Reshaping a minibinder against a MarR-type protein

The target is a helix-turn-helix MarR-type domain-containing protein from Zooshikella, and the sequence used may be just one domain of it. Its site is mostly helical, mixing aromatic and aliphatic side chains with several arginines.

Target sequence: MRFSEIDVLDESIFFAVSSLHYVMRQKITLALEPLNITSEMLGSMLIIADKGPLTTNQFCCYQGRGRSTSKRIIDRLQQRKLIALDDNDCDKRVKSIRLLPEGERLMKQGLQAIKQARQELEKKVGTKQIVQFMSSVREMYALLQDDNG

Starting binder, 88 residues: MSTEEKGFKFIKLAIQSFDVLDDAKEFGPEDLEKVLEQLEKLLAKMEKLEKKVKASGNPKLYKLFKFMVLEQMEKIKEKIKKLKEKLQ

At the start, the binder's first helix ran from the target's Phe14 and Phe15, past Tyr22 and Arg25, to Thr38 and Arg72. Its third helix also met the target's Phe15 and Tyr22. All structures and binding effects here are model predictions, and experiments might show something different.

The first variant changed binder isoleucine 11 to glycine and phenylalanine 27 to methionine. It underperformed in silico and was dropped. Ile11 had rested on the target's Phe15 and Ser18, and Phe27 on its Arg72, but the variant could not be placed reliably. Glycine removes packing surface and loosens helices, a plausible cause, though either edit could be responsible.

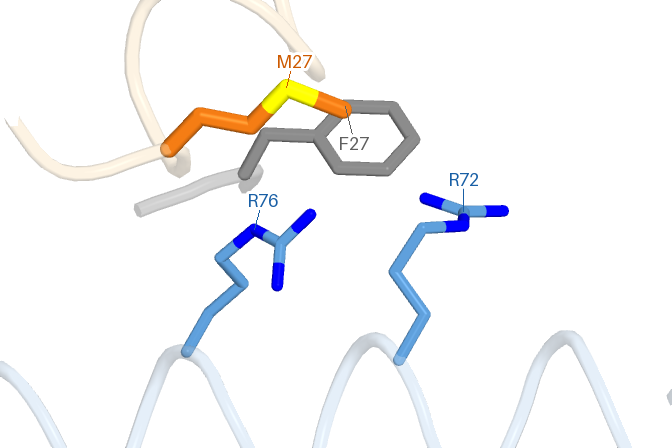
Phenylalanine 27 to methionine, with the old side chain gray, the new one orange and target Arg72 and Arg76 blue. These views use one predicted model apiece and draw its polar contacts as dashes; a bond that most other predictions lack is treated as absent in the text.

Changing lysine 75 to arginine was predicted to boost binding, giving a new best design so far. In the third helix, the lysine had lacked a steady partner, whereas arginine grazed target Thr29. Elsewhere, binder Phe8 gained target Leu9 and binder Ile15 gained target Tyr22, which may have outweighed losing the salt bridge from binder Asp23 to target Arg72.

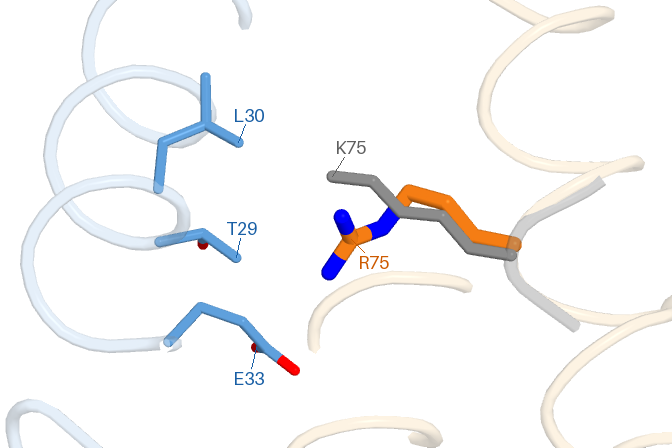
Lysine 75 to arginine, beside target Thr29, Leu30 and Glu33.

Phenylalanine 18 to leucine left predicted binding about the same and was not kept. Leucine held the target's Tyr22, Arg25 and Gln26 but missed Thr29, suggesting that this first-helix position did not need an aromatic ring.

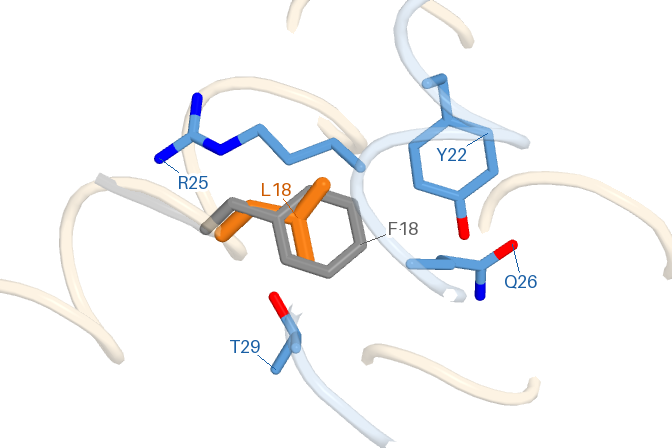
Phenylalanine 18 to leucine, among target Tyr22, Arg25, Gln26 and Thr29.

With glutamate 26 to tryptophan, the design was far less likely to bind, by the model. The glutamate had hydrogen-bonded to target Thr38 and lain against Met41 and Ile73. No dependable pose emerged, perhaps because a bulky ring could not reproduce that polar fit.

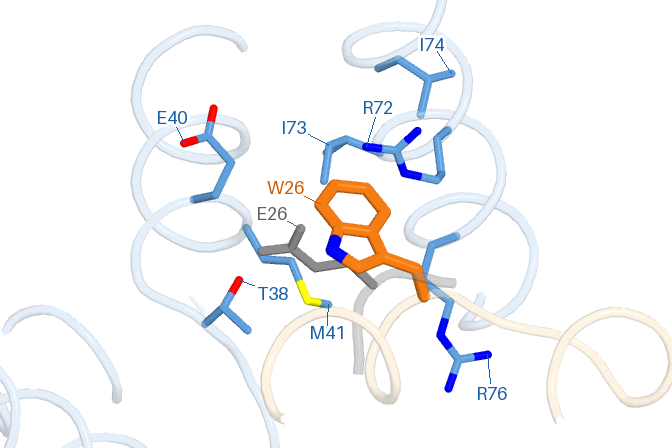
Glutamate 26 to tryptophan, overlaid on the earlier pose, near target Thr38, Met41 and Ile73.

Phenylalanine 27 to valine, with arginine 75 to histidine, was expected to reduce affinity. Valine lost the binder loop's contact with target Arg72, and histidine no longer reached target Thr29. Both replacements may have been too short, and the return of binder Asp23's salt bridge did not compensate.

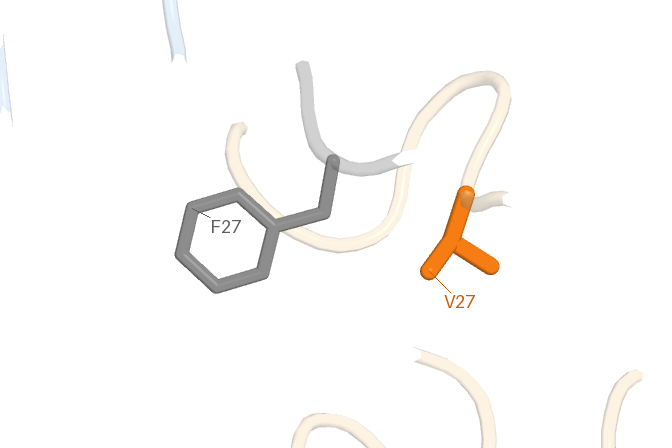
Phenylalanine 27 to valine, with the old binder overlaid on the new pose and no target residue near enough to draw.

A variant combining glutamate 26 to arginine and leucine 64 to arginine underperformed severely in silico. Its placement was uncertain. Binder Glu26 had bonded to target Thr38, and binder Leu64 had covered target Ser4 and Phe15. Positive charge probably suited neither the arginine-rich surroundings of the former nor the aromatic neighbor of the latter.

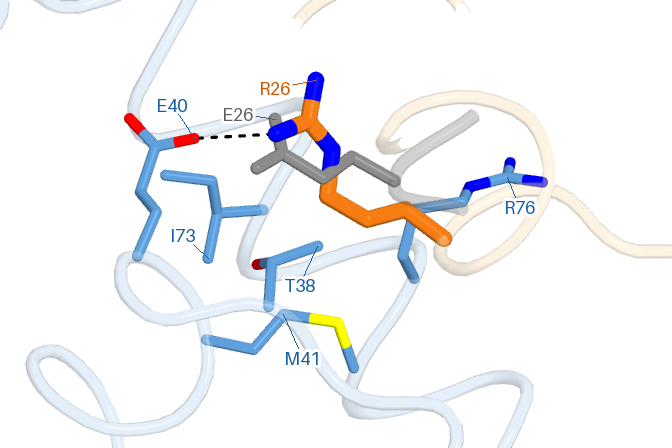
Glutamate 26 to arginine, near target Thr38, Glu40, Met41 and Arg76.

Glutamate 4 to tryptophan plus alanine 14 to glutamate was predicted to diminish binding greatly. Binder Glu4 had touched target Val8 and Leu9, while binder Ala14 sat against target Tyr22. Crowding at either spot is conceivable, but there was no trustworthy pose to confirm it.

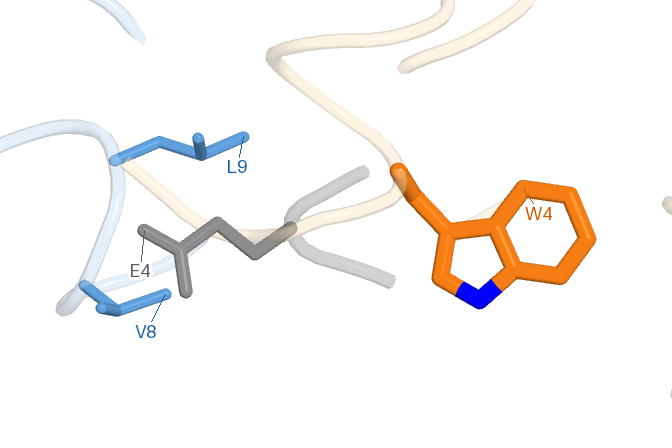
Glutamate 4 to tryptophan, overlaid on the earlier pose, beside target Val8 and Leu9.

Changing phenylalanine 8 to tryptophan and isoleucine 15 to arginine made binding less likely, by the model. Trp8 retained the target's Phe14 and Phe15 but lost Leu9. Arg15 gave up packing against target His21 and Tyr22 and only brushed Arg25, whose like charge may have repelled it. The best design so far still carried only the Arg75 edit.

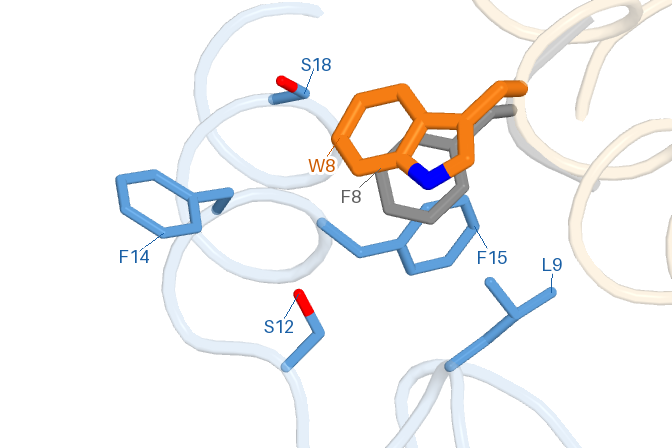
Phenylalanine 8 to tryptophan, near target Leu9, Phe14 and Phe15.

Isoleucine 15 to histidine, with methionine 68 to phenylalanine, outperformed that design in silico, and both edits were kept. His15 preserved packing against target His21 and Tyr22 while adding hydrogen bonds to the target's Arg25 and Ser18 backbone. Phe68 met target Phe15, Ser19 and Tyr22, as methionine had. The new bonds offer a likely explanation, although the edits were not separated.

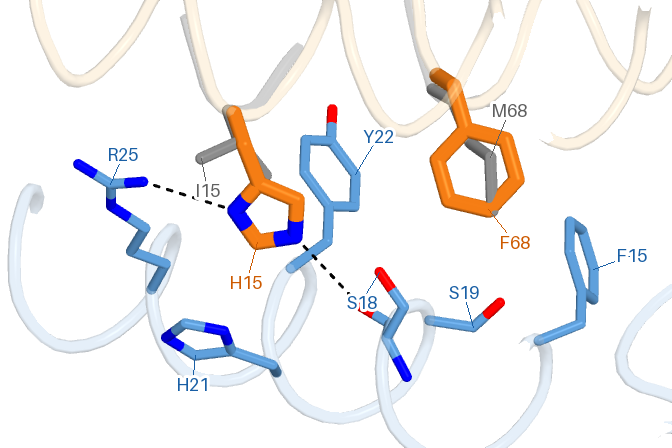
Isoleucine 15 to histidine and methionine 68 to phenylalanine, around target Phe15, Ser18, His21, Tyr22 and Arg25.

Phenylalanine 18 to arginine, paired with phenylalanine 27 to methionine, was expected to reduce affinity sharply. The model found no convincing arrangement. The rings had lain against target Arg25 and Arg72 respectively, so charge repulsion at the first and altered packing at the second could both have contributed.

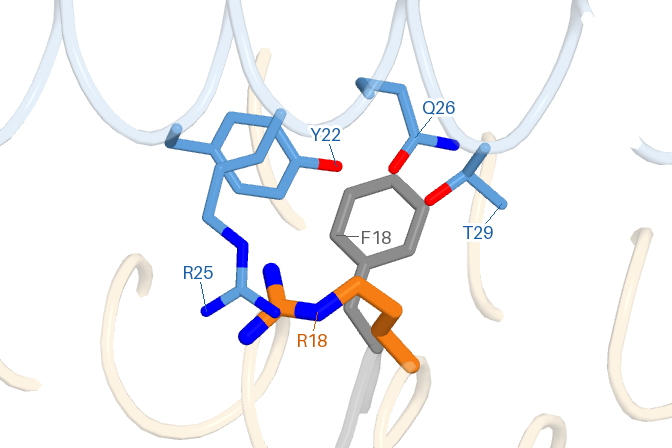
Phenylalanine 18 to arginine, among target Tyr22, Arg25, Gln26 and Thr29.

Phenylalanine 8 to tryptophan, with phenylalanine 68 to methionine, performed about equally in silico and was not adopted. Here Trp8 kept the target's Leu9, Phe14 and Phe15, while Met68 held target Phe15 and Tyr22 but lost Ser19. This tolerance hints that binder position 15 drove the earlier results involving these positions, unless opposing effects cancelled here.

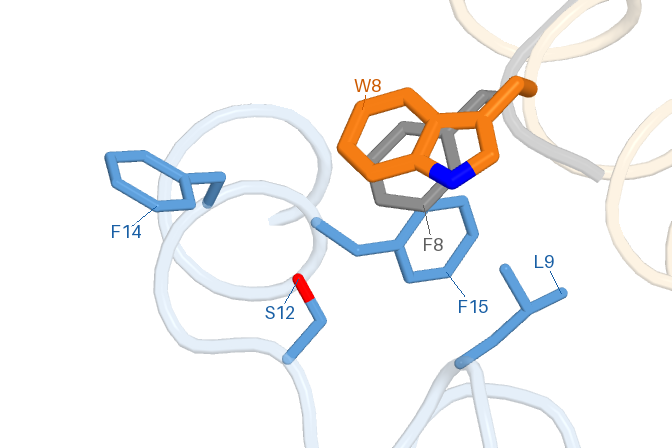
Phenylalanine 8 to tryptophan, beside target Leu9, Ser12, Phe14 and Phe15.

Lysine 25 to valine was expected to enhance affinity and was carried forward. It traded a salt bridge to target Glu33 for packing against the target's Asn36 and Ile37, keeping contact with Thr38 and a backbone hydrogen bond to Arg76. A compact nonpolar group apparently suited this target loop better than a flexible charged one.

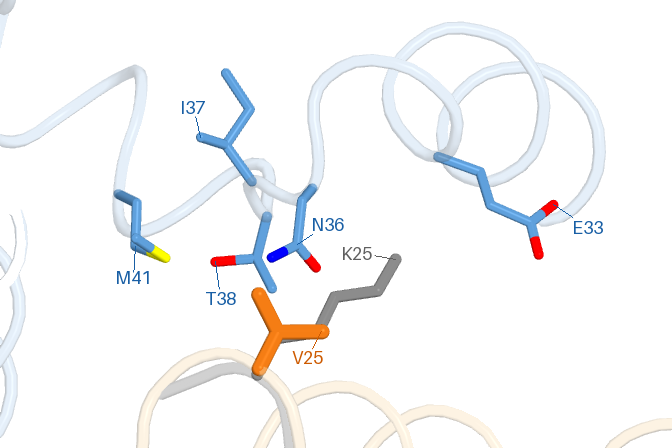
Lysine 25 to valine, near target Glu33, Asn36, Ile37 and Thr38.

Together, isoleucine 11 to valine and phenylalanine 18 to leucine were predicted to boost binding, and both joined the best design so far. Each smaller side chain kept its predecessor's partners. Binder Gln72 gained hydrogen bonds to target Tyr22 and Gln26, while binder Phe67 left Tyr22 and binder Asp22 lost its salt bridge to target Arg25. The helices may have settled differently. Leu18 alone had been neutral in an earlier design, so the gain could reflect Val11, the pairing or the changed background.

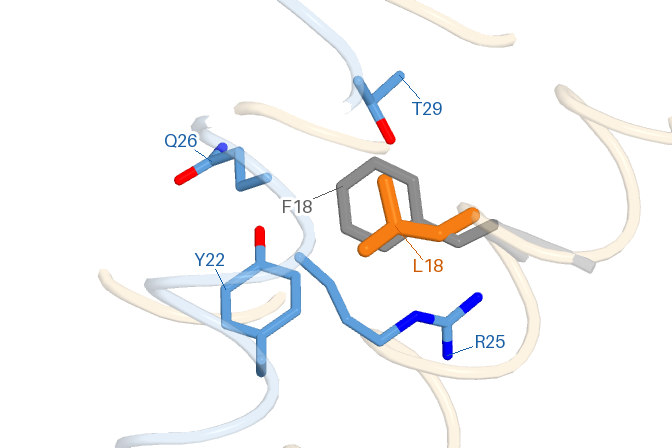
Phenylalanine 18 to leucine, facing target Tyr22, Arg25, Gln26 and Thr29.

Glycine 28 to lysine, with leucine 64 to phenylalanine, left the design much less likely to bind, by the model. Lys28 formed a salt bridge to target Asp75, but Phe64 abandoned the target's Ser4 and Phe15 for Ile6. Binder Val25 and Glu26 also lost some packing. Replacing a flexible loop glycine, enlarging the leucine, or both may have disturbed the fit.

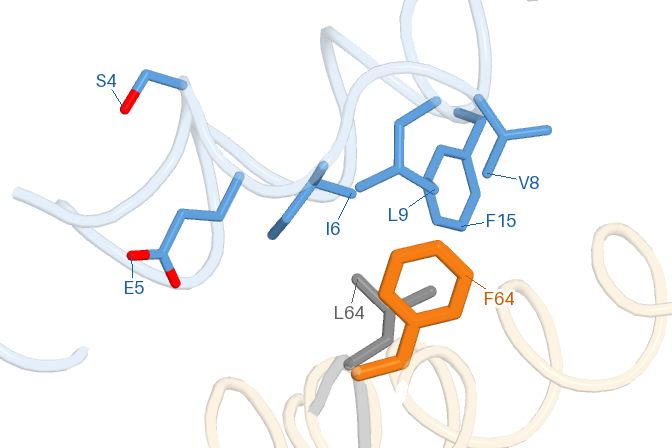
Leucine 64 to phenylalanine, near target Ser4, Ile6 and Phe15.

On its own, leucine 64 to arginine underperformed in silico. Arginine still touched target Phe15 and formed a salt bridge to target Glu11, but lost Ser4. Binder Thr3, Glu4 and Phe8 also lost target Ile6, Val8 and Leu9 respectively. The new charge pair seemingly cost more in surrounding packing than it returned.

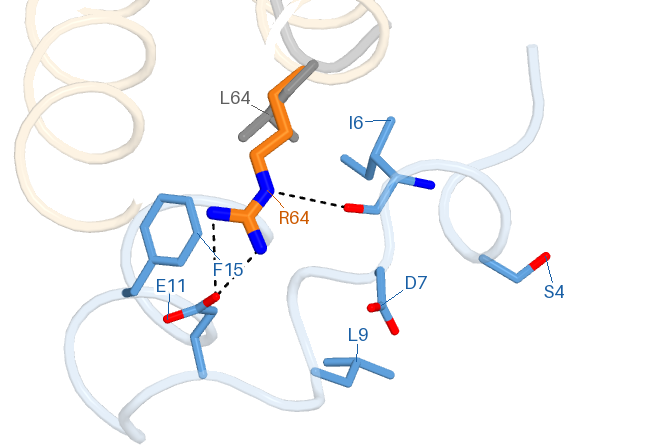
Leucine 64 to arginine, near target Ser4, Glu11 and Phe15.

Glutamate 71 to proline was predicted to diminish binding. Both residues only skimmed target Gln26, yet binder Thr3, Phe8 and Leu18 lost contacts. Proline may have distorted the third helix and so shifted the wider interface.

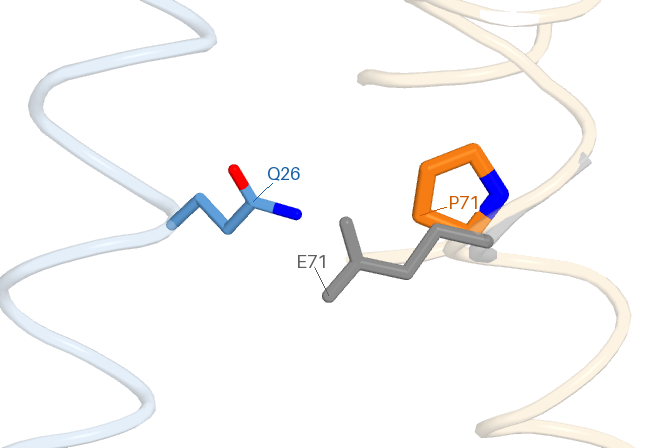
Glutamate 71 to proline, beside target Gln26.

Expected affinity was essentially unchanged by glutamate 71 to alanine, which was not kept. Alanine made no lasting target contact, so the faint touch on target Gln26 seemed dispensable. That points to the backbone as the likelier source of proline's penalty.

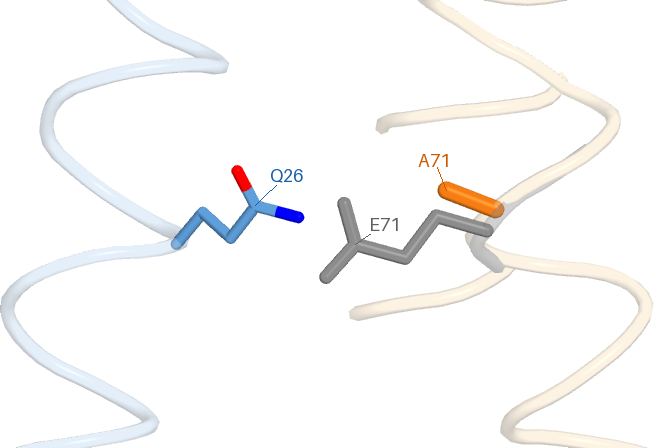
Glutamate 71 to alanine, beside target Gln26.

The overall best design carried Val11, His15, Leu18, Val25, Phe68 and Arg75. It far outperformed the start in silico, and its interface was predicted with confidence.

Final sequence: MSTEEKGFKFVKLAHQSLDVLDDAVEFGPEDLEKVLEQLEKLLAKMEKLEKKVKASGNPKLYKLFKFFVLEQMERIKEKIKKLKEKLQ

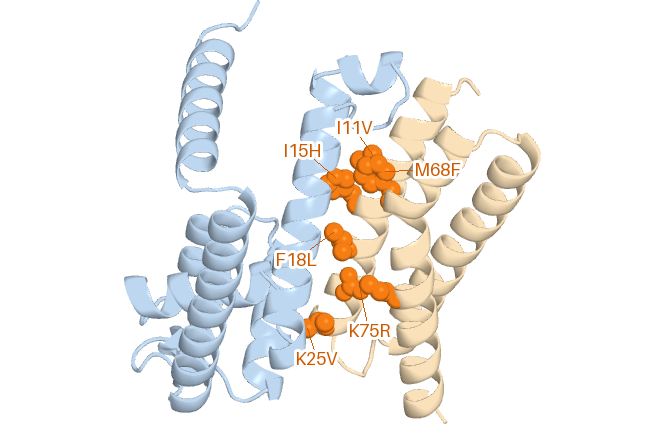
The final complex, with the target pale blue, the binder pale orange and side chains that differ from the start as orange spheres.

Against this target, the predictions favor a largely nonpolar face spanning the binder's first and third helices. Around target Phe15, that means an aromatic residue at binder position 8, a branched aliphatic one at 11, leucine at 64, and phenylalanine or perhaps methionine at 68. Around target Tyr22 and Arg25, the favored binder has alanine at 14, a histidine at 15 that both packs and hydrogen-bonds, a hydrophobic residue at 18, and a hydrogen-bonding glutamine at 72. Near target Thr38 and Arg72, it has compact Val25, polar Glu26 and aromatic Phe27. Arginine is preferred to lysine at binder position 75.

The predictions disfavor tryptophan at binder position 26, arginine at 64 and proline at 71. Arginine at 15, 18 or 26, glycine at 11, glutamate at 14 and phenylalanine at 64 are also suspect, though they appeared only in paired edits. Throughout, the predictions did not reward a new salt bridge that came with a loss of established packing.